The binder covered a patch of the inhibitor of g-type lysozyme from Avibacterium where short strands met their adjoining loops, a largely nonpolar surface with charged residues at its edge. The binder was a nanobody (VHH), numbered here sequentially along its chain. All structures and binding effects described below, however plausible, were computed rather than measured.

Target sequence: MKRLMLPLLGLGALFTLAGCAESSSKTENVPQVVIENQGFIQHYKGKIVGYDFKSYHFKANAGQVVTLTLKTTGDAEAFLFDREGYIYGEPYVLPLSGDHEVRVAQPRNSARKGKSASYELEIKVE

Starting nanobody: EVQLVESGGGVVQPGGSLRLSCAASGSTSNVIAMAWYRQAPGKQRELVALINSGGGIYSADSVKGRFTISRVNAKDTVYLQMNSLRPEDTALYYCYMLRLRDGLFSTYWGQGTLVTVSS

Structure prediction before any mutation:
Amino acid sequence: MKRLMLPLLGLGALFTLAGCAESSSKTENVPQVVIENQGFIQHYKGKIVGYDFKSYHFKANAGQVVTLTLKTTGDAEAFLFDREGYIYGEPYVLPLSGDHEVRVAQPRNSARKGKSASYELEIKVE
Amino acid sequence: EVQLVESGGGVVQPGGSLRLSCAASGSTSNVIAMAWYRQAPGKQRELVALINSGGGIYSADSVKGRFTISRVNAKDTVYLQMNSLRPEDTALYYCYMLRLRDGLFSTYWGQGTLVTVSS
């Protein structure tokens, strides 16, 4: 087993380092900020009926901006699940790094009536 | 404790320019993003421009090509250069900071600086 000398040094330190992975030993209780500054756009099509919903997951960093665009034949709505203060159509600054979930569902009145909706979803992260 | 102080607002004619600045004081380690929001009378506050620690920049479609966010190397000051101003840009402009410390995300808001675009 080669010992990885993590670069406490600048750019050149990694060329001399070898060793074991270390990220799994002490990360459960402290969220880490992951700086992955890559924007992207994802496109989905789907259909929902009644109380059904579809989930779409993406990874992104805190401080990135998410915009959802939904085209639908019915009453479907798209939103960031479990994100306080999210408002459809408005850009949303992500408060956490890691996994994020978009849901497409119908409002309660439409779902109760058993309505169906087809949709096209765009998830834009900048 | 972080405090954000905006400056540079004022009255300007359509087509004019203004430069807003936001100075952050207090403990400013681990800043994730700084941004400008604005709120016009009777409207919801909206994100105008953002710069994050990874170098990513966001600008609202309504201001693209006219407004530019930038940051000073020390991370203590963020600017919003506003060119080709229009009456609809009239609003109270707020500085915003998202920060991570000890596993907690915190948001900070300034008091706002008023921009009025009118003849």
């Amino acid at each position: 087993m080669k010992r990885l000398m993590l670069p406490l040094l600048g750019l050149g330190a990694l060329f001399t380092l070898a060793g074991c992975a270390e990220s799994s030993s002490k990360t459960e209780n402290v969220p880490q900020v992951v700086i992955e500054n890559q924007g992207f756009i994802q496109h989905y099509k789907g259909k929902i009926v009644g109380y059904d919903f579809k989930s779409y997951h993406f990874k992104a960093n805190a401080g990135q901006v998410v915009t959802l665009t939904l085209k639908t034949t019915g009453d479907a709505e798209a939103f960031l699940f479990d994100r306080e203060g999210y408002i459809y159509g408005e850009p949303y600054v992500l408060p956490l790094s890691g996994d994020h979930e978009v849901r497409v569902a119908q409002p309660r009145n439409s779902a109760r009536k058993g309505k169906s909706a087809s949709y096209e979803l765009e998830i834009k992260v900048e | 404790e972080v405090q954000l102080v905006e400056s540079g607002g004022g009255v300007v004619q359509p087509g004019g320019s203004l430069r807003l600045s936001c100075a952050a004081s207090g403990s400013t380690s681990n800043v994730i993003a700084m941004a400008w929001y604005r709120q016009a009378p009777g409207k919801q506050r909206e994100l105008v421009a953002l710069i994050n620690s990874g170098g990513g920049i966001y600008s609202a479609d309504s201001v693209k090509g006219r407004f530019t966010i930038s940051r000073v190397n020390a991370k203590d000051t963020v600017y919003l250069q506003m060119n080709s101003l229009r009456p609809e840009d009239t609003a109270l402009y707020y500085c915003y900071m998202l920060r991570l410390r000890d596993g907690l995300f915190s948001t900070y808001w300034g008091q706002g600086t008023l921009v009025t675009v009118s003849s």

In the starting model, binder Leu47, Leu50 and Tyr58 gathered around target Val65, while binder Asn52 hydrogen-bonded to the backbone of target Gly63. Binder Ile32 rested on target Ala62, and binder Phe105 on target Pro95. Each round altered the running best, initially this design.

## Round 1: Tyr58→Arg

Binder Tyr58, in CDR2, lay against target Val65, Pro91 and Glu126. Probably, Tyr58→Arg left the binder holding the target less tightly, and it was dropped. No reliable pose emerged. Arginine might have paired with the glutamate, but presumably could not replace a ring over valine and proline.

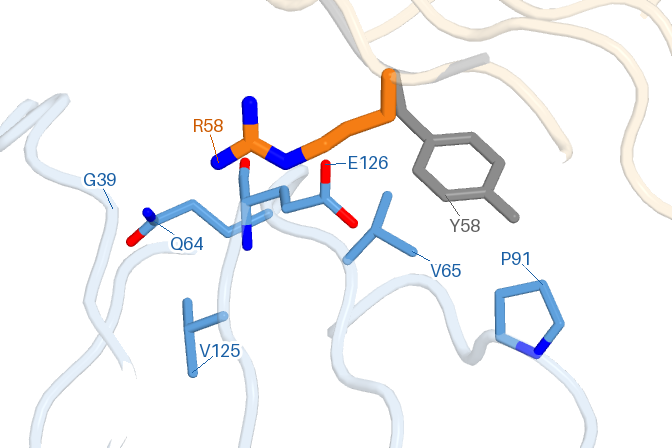
Tyr58→Arg laid onto the earlier pose near target Val65, Pro91 and Glu126, with the old side chain gray, the new one orange and target residues blue. Only one of the repeated predictions is pictured each time, with dashes for its possible hydrogen bonds; a bond that most other predictions lack is treated as absent in the text.

## Round 2: Gly103→Ser

Binder Gly103, in CDR3, had no stable contact with the target. The predicted verdict on Gly103→Ser was improved binding, and it entered the running best. Serine made no lasting contact either, but the pose moved. Restricting a flexible glycine backbone may have steadied the loop.

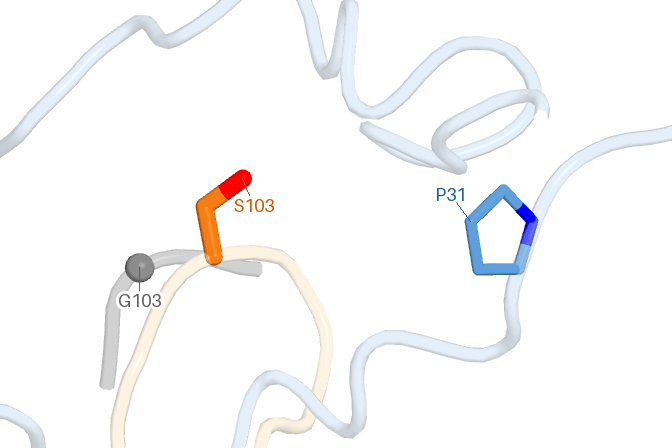
Gly103→Ser, with target Pro31.

## Round 3: Leu98→Thr

Binder Leu98, in CDR3, grazed target Gly63, Val93, Leu94 and Pro95. Leu98→Thr made the binder bind much worse in the prediction and was discarded. The complex could not be modelled with confidence. Shorter, more polar threonine may have left this nonpolar spot poorly filled.

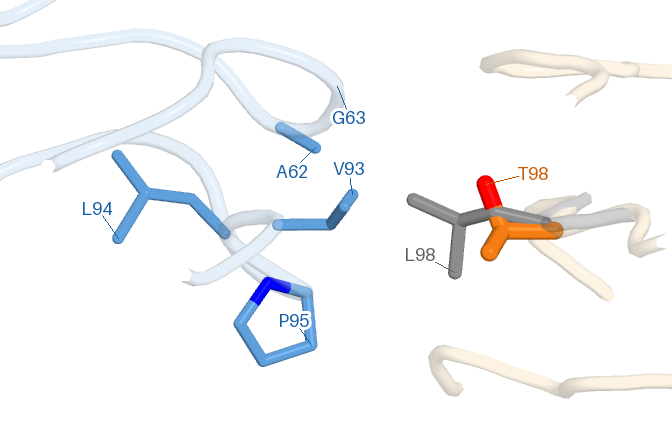
Leu98→Thr laid onto the earlier pose, with target Gly63, Val93, Leu94 and Pro95.

## Round 4: Ile32→Glu and Leu100→Ala

Binder Ile32, in CDR1, rested on target Ala62, while binder Leu100, in CDR3, had no consistent contact. Together, Ile32→Glu and Leu100→Ala probably left the binder holding more tightly, and both were kept. In a shifted pose, Glu32 still met target Ala62, and Ala100 brushed target Ala62, Pro95 and Leu96. A smaller side chain may have let CDR3 approach, though this round could not apportion credit.

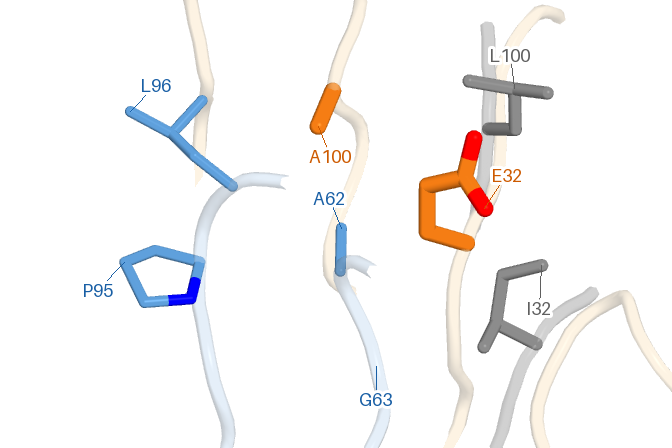
Ile32→Glu and Leu100→Ala, with target Ala62, Gly63, Pro95 and Leu96.

## Round 5: Leu50→Arg

Binder Leu50, in CDR2, sat against target Val65 and Val93. The computed verdict on Leu50→Arg was sharply reduced binding, so leucine stayed. No dependable pose was found, plausibly because valines offer nothing to offset the burial of a charge.

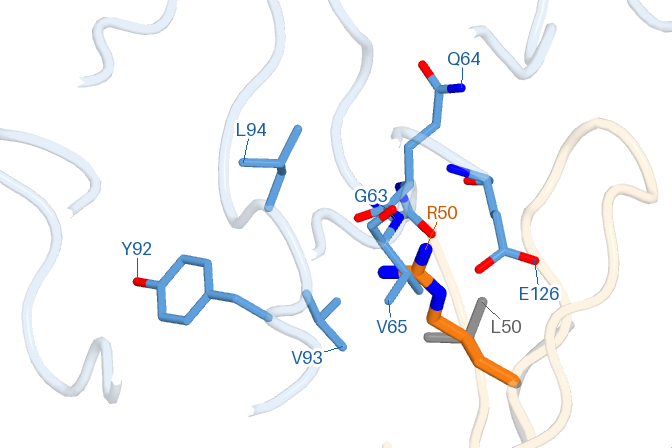
Leu50→Arg laid onto the earlier pose, with target Val65 and Val93 among the residues drawn.

## Round 6: Thr28→Ile

Binder Thr28, in CDR1, made no persistent target contact. Thr28→Ile was predicted to make binding much worse and was rejected. The pose became uncertain, a result the contacts did not explain.

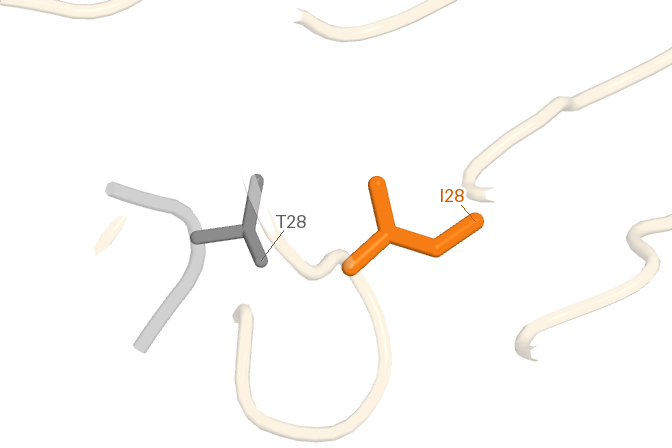
Thr28→Ile laid onto the earlier pose, with no target residue near enough to draw.

## Round 7: Asp102→Glu

Binder Asp102, in CDR3, lightly touched target Leu96. Asp102→Glu probably left the binder attached far less tightly, and it was set aside. No convincing pose remained. Since the charge was preserved, the extra length may have disturbed the loop.

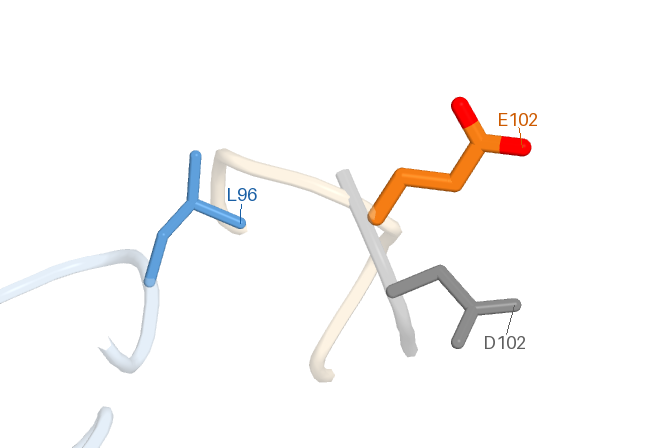
Asp102→Glu laid onto the earlier pose, with target Leu96.

## Round 8: Arg101→Ser

Binder Arg101, in CDR3, had no regular partner on the target. The predicted verdict on Arg101→Ser was greatly improved binding, and the swap joined the running best. The pose shifted, yet serine also lacked a stable contact. Shedding a long, charged side chain may have helped the loop settle, but no direct interaction accounted for the gain.

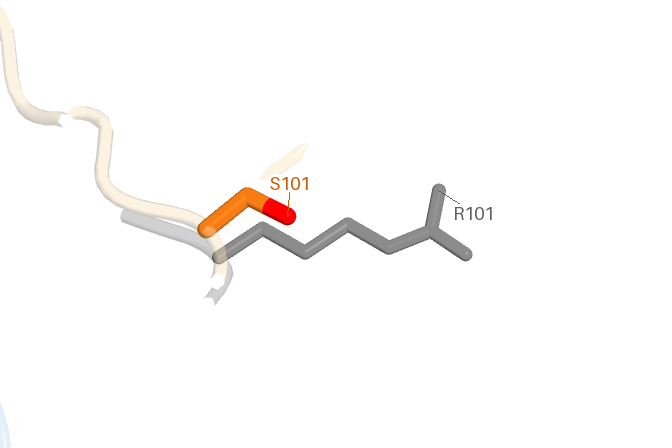
Arg101→Ser, with no target residue close enough to draw.

## Round 9: Thr28→Ile and Leu104→Asp

Binder Thr28 still lacked a steady contact, and binder Leu104, in CDR3, skimmed target Arg3 and Leu96. With Thr28→Ile and Leu104→Asp, the binder was predicted to bind about as before, and neither was adopted. Ile28 found no partner, and Asp104 only brushed target Leu96, forming no salt bridge with target Arg3. The cost of Ile28 in round 6 may have depended on that earlier design, or been offset here by Asp104.

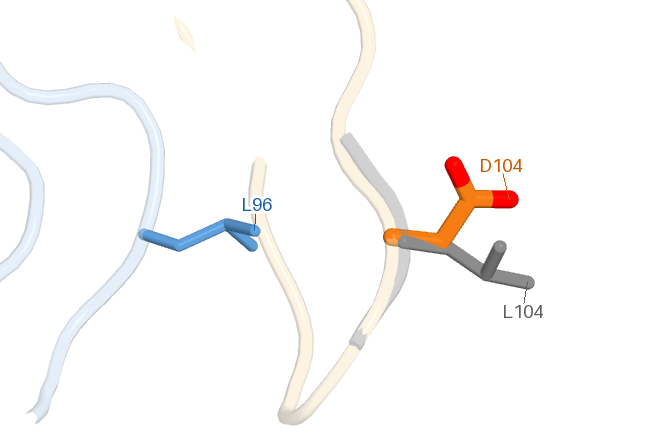
Leu104→Asp, with target Leu96.

## Round 10: Leu104→Pro

Binder Leu104 again began in light contact with target Arg3 and Leu96. Leu104→Pro probably left the binder holding far less tightly and was not retained. No trustworthy pose resulted. As aspartate had been tolerated alongside Ile28, proline's constraint on the backbone seemed a likelier cause than the loss of leucine.

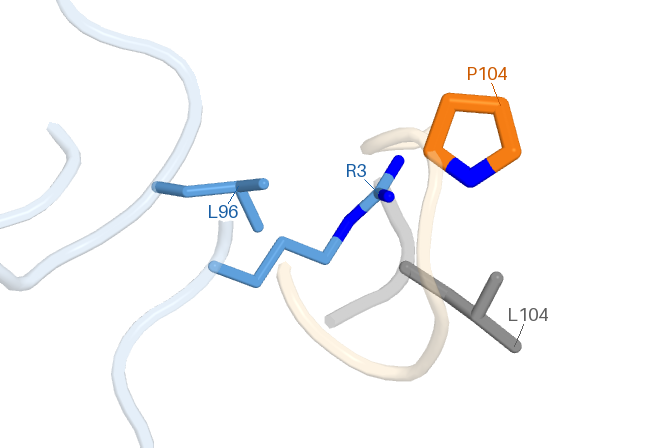
Leu104→Pro laid onto the earlier pose, with target Arg3 and Leu96.

## Round 11: Asp102→Trp and Leu104→Asp

Binder Asp102 and Leu104 both grazed target Leu96, and the latter also reached target Arg3. The computed verdict on Asp102→Trp with Leu104→Asp was much reduced binding, and both were dropped. The binder could not be placed reliably. Rounds 7 and 9 cast suspicion on the bulky tryptophan, although it was never tested alone.

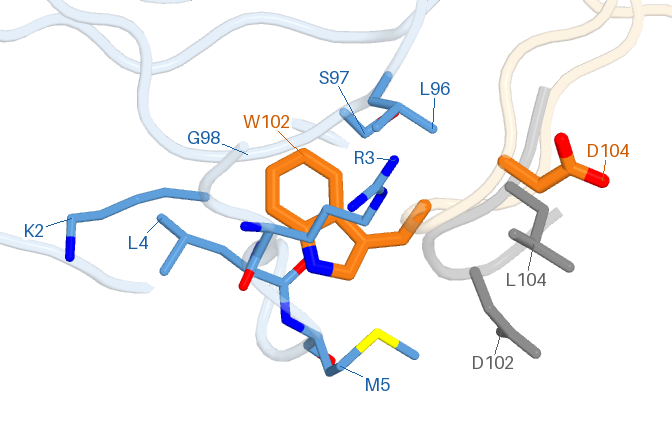
Asp102→Trp and Leu104→Asp laid onto the earlier pose, with target Arg3, Met5 and Leu96 among the residues drawn.

## Round 12: Tyr58→Phe and Leu104→Phe

Binder Tyr58 covered target Val65, Pro91 and Glu126, while binder Leu104 skimmed target Arg3 and Leu96. Tyr58→Phe with Leu104→Phe made the modelled binding far worse, and the pair was discarded. The pose was left in doubt. The missing hydroxyl at 58, the added bulk at 104, or both could have been responsible.

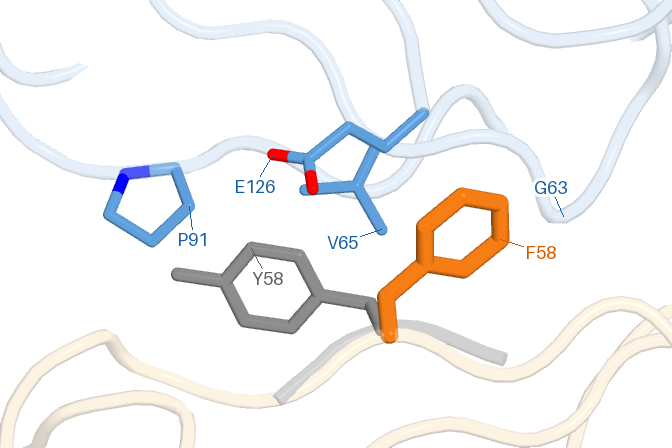
Tyr58→Phe laid onto the earlier pose, with target Gly63, Val65, Pro91 and Glu126.

## Round 13: Ala100→Leu

Binder Ala100 brushed target Ala62, Pro95 and Leu96. The reversion Ala100→Leu probably left the binder holding far less tightly, so alanine stayed. Leucine grazed the same residues, but binder Leu47 lost its packing against target Pro91, as did binder Leu98 against target Ala62. The larger side chain apparently propped the surfaces apart, supporting a role for alanine in round 4.

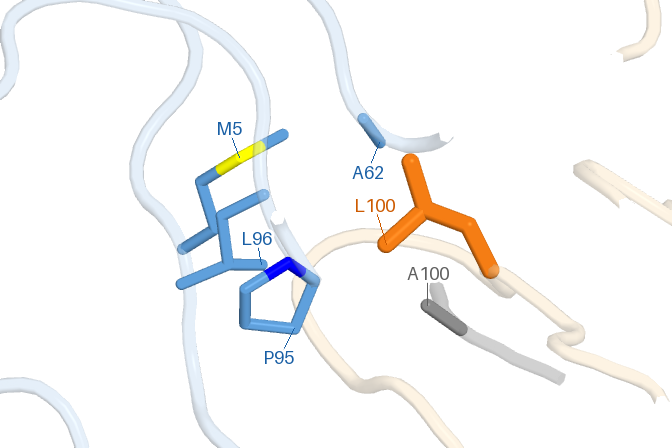
Ala100→Leu, with target Met5, Ala62, Pro95 and Leu96.

## Round 14: Leu98→Ile

Binder Leu98 by now lay firmly against target Ala62 and Pro95. The predicted verdict on Leu98→Ile was severely reduced binding, and leucine was retained. No credible pose was obtained. Isoleucine is just as nonpolar but, like threonine, branches next to the backbone, which suggested that shape mattered here.

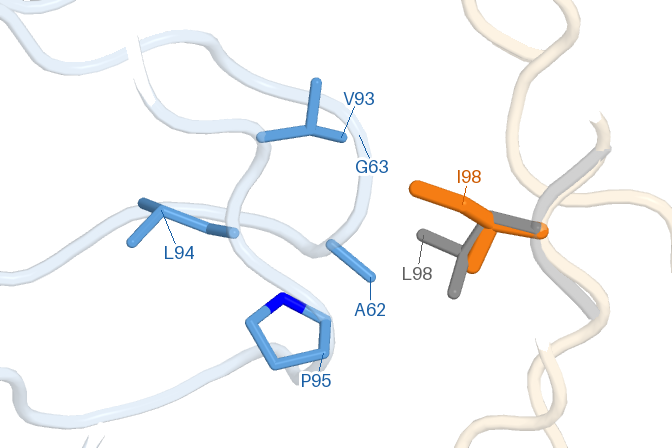
Leu98→Ile laid onto the earlier pose, with target Ala62, Gly63, Val93, Leu94 and Pro95.

## Round 15: Glu32→Ile

Binder Glu32 rested on target Ala62. The reversion Glu32→Ile was computed to make binding much worse and was rejected. Isoleucine still met target Ala62, but the pose moved, parting binder Leu47 from target Pro91 and binder Leu98 from target Ala62. Glutamate had no evident charged partner, so its unbranched stem or its affinity for water may have favored closer seating. Both swaps of round 4 thus appeared to matter.

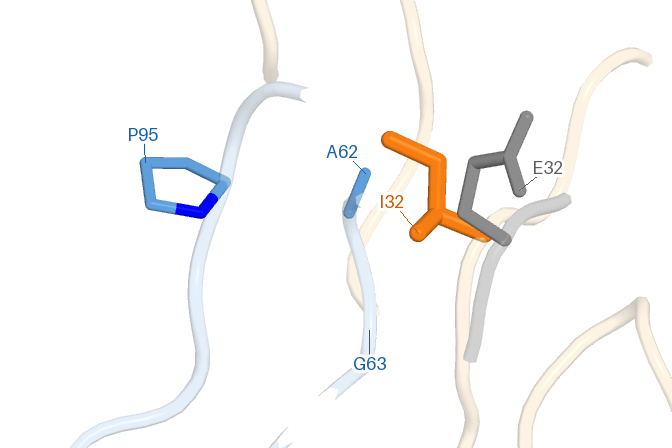
Glu32→Ile, with target Ala62, Gly63 and Pro95.

## Round 16: Phe105→Tyr

Binder Phe105, in CDR3, pressed against target Pro95 and Leu96. Phe105→Tyr probably left the binder attached much less tightly, and it went no further. No secure pose appeared. The added hydroxyl may have lacked room or a hydrogen-bonding partner in these nonpolar surroundings.

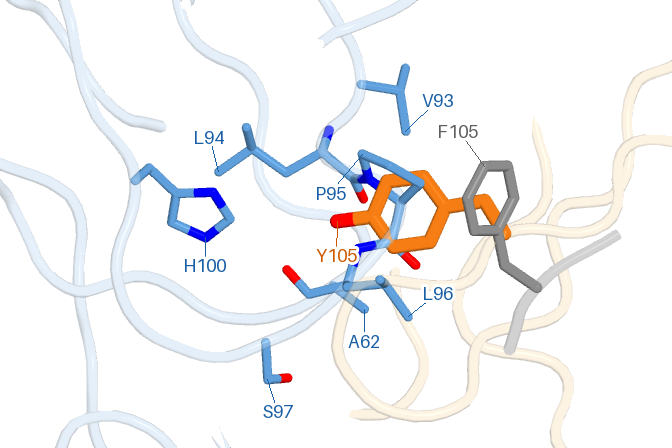
Phe105→Tyr laid onto the earlier pose, with target Pro95 and Leu96 among the residues drawn.

## Round 17: Tyr58→Met

Binder Tyr58 still lay across target Val65, Pro91 and Glu126. The modelled verdict on Tyr58→Met was greatly reduced binding, and tyrosine stayed. In a displaced pose, methionine met target Tyr51 instead. Binder Asn52 lost its hydrogen bond to target Gly63, and binder Leu47 and Leu98 left target Pro91 and Ala62, respectively. A flexible chain seemingly could not anchor the binder as tyrosine had.

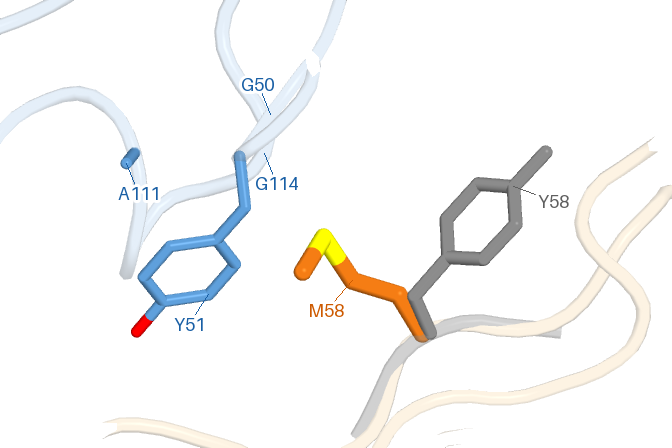
Tyr58→Met, with the old binder laid onto the new pose, near target Gly50, Tyr51, Ala111 and Gly114.

## Round 18: Tyr96→Phe

Binder Tyr96, at the base of CDR3, just reached target Val93. Tyr96→Phe made the predicted binding far worse and was dropped. The pose could not be established. So light a contact did not explain this, though the hydroxyl may have supported the binder's own structure.

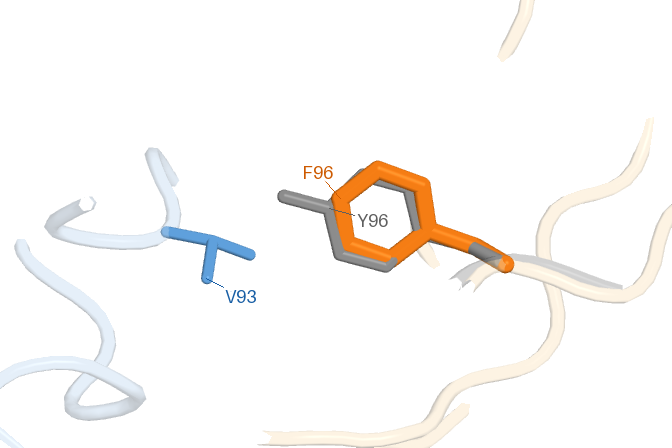
Tyr96→Phe laid onto the earlier pose, with target Val93.

## The resulting design

The best design overall was that of round 8, carrying Ile32→Glu, Leu100→Ala, Arg101→Ser and Gly103→Ser. It was predicted to bind far better than the starting nanobody, with a confidently modelled interface.

Final nanobody: EVQLVESGGGVVQPGGSLRLSCAASGSTSNVEAMAWYRQAPGKQRELVALINSGGGIYSADSVKGRFTISRVNAKDTVYLQMNSLRPEDTALYYCYMLRASDSLFSTYWGQGTLVTVSS

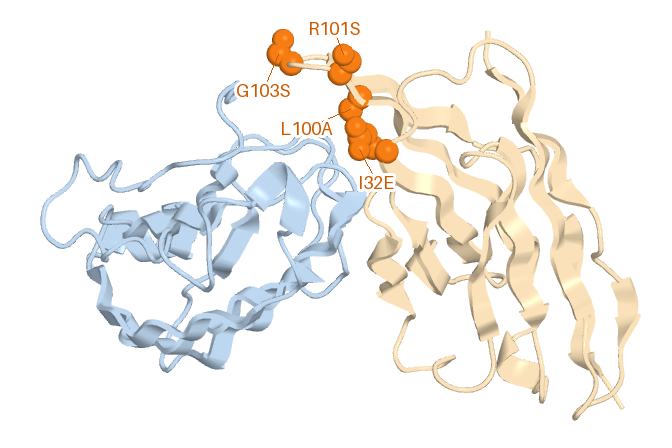
The whole final complex, with the target pale blue, the binder pale orange and side chains that differ from the start as orange spheres.

The predictions favored a closely fitted, mostly nonpolar interface. On the binder, Leu47, Leu50 and the Tyr58 ring covered target Val65, Pro91 and Val93 between them, and Asn52 supplied a hydrogen bond to the target Gly63 backbone. Binder Leu98 and Phe105 covered target Ala62, Pro95 and Leu96, where even close substitutes fared badly. Binder Leu47 and Asn52 were never varied, nor was binder Lys64, which remained near the like-charged target Lys124.

Around this core, the predictions favored glutamate at binder position 32, small side chains at 100 and 101, and serine over glycine at 103, apparently for their effect on how the binder sat. They also favored keeping binder Asp102 and Tyr96. They argued against arginine at 50 or 58, branching next to the backbone at 98, added bulk at 100 or 102, proline at 104, and a hydroxyl on the ring at 105.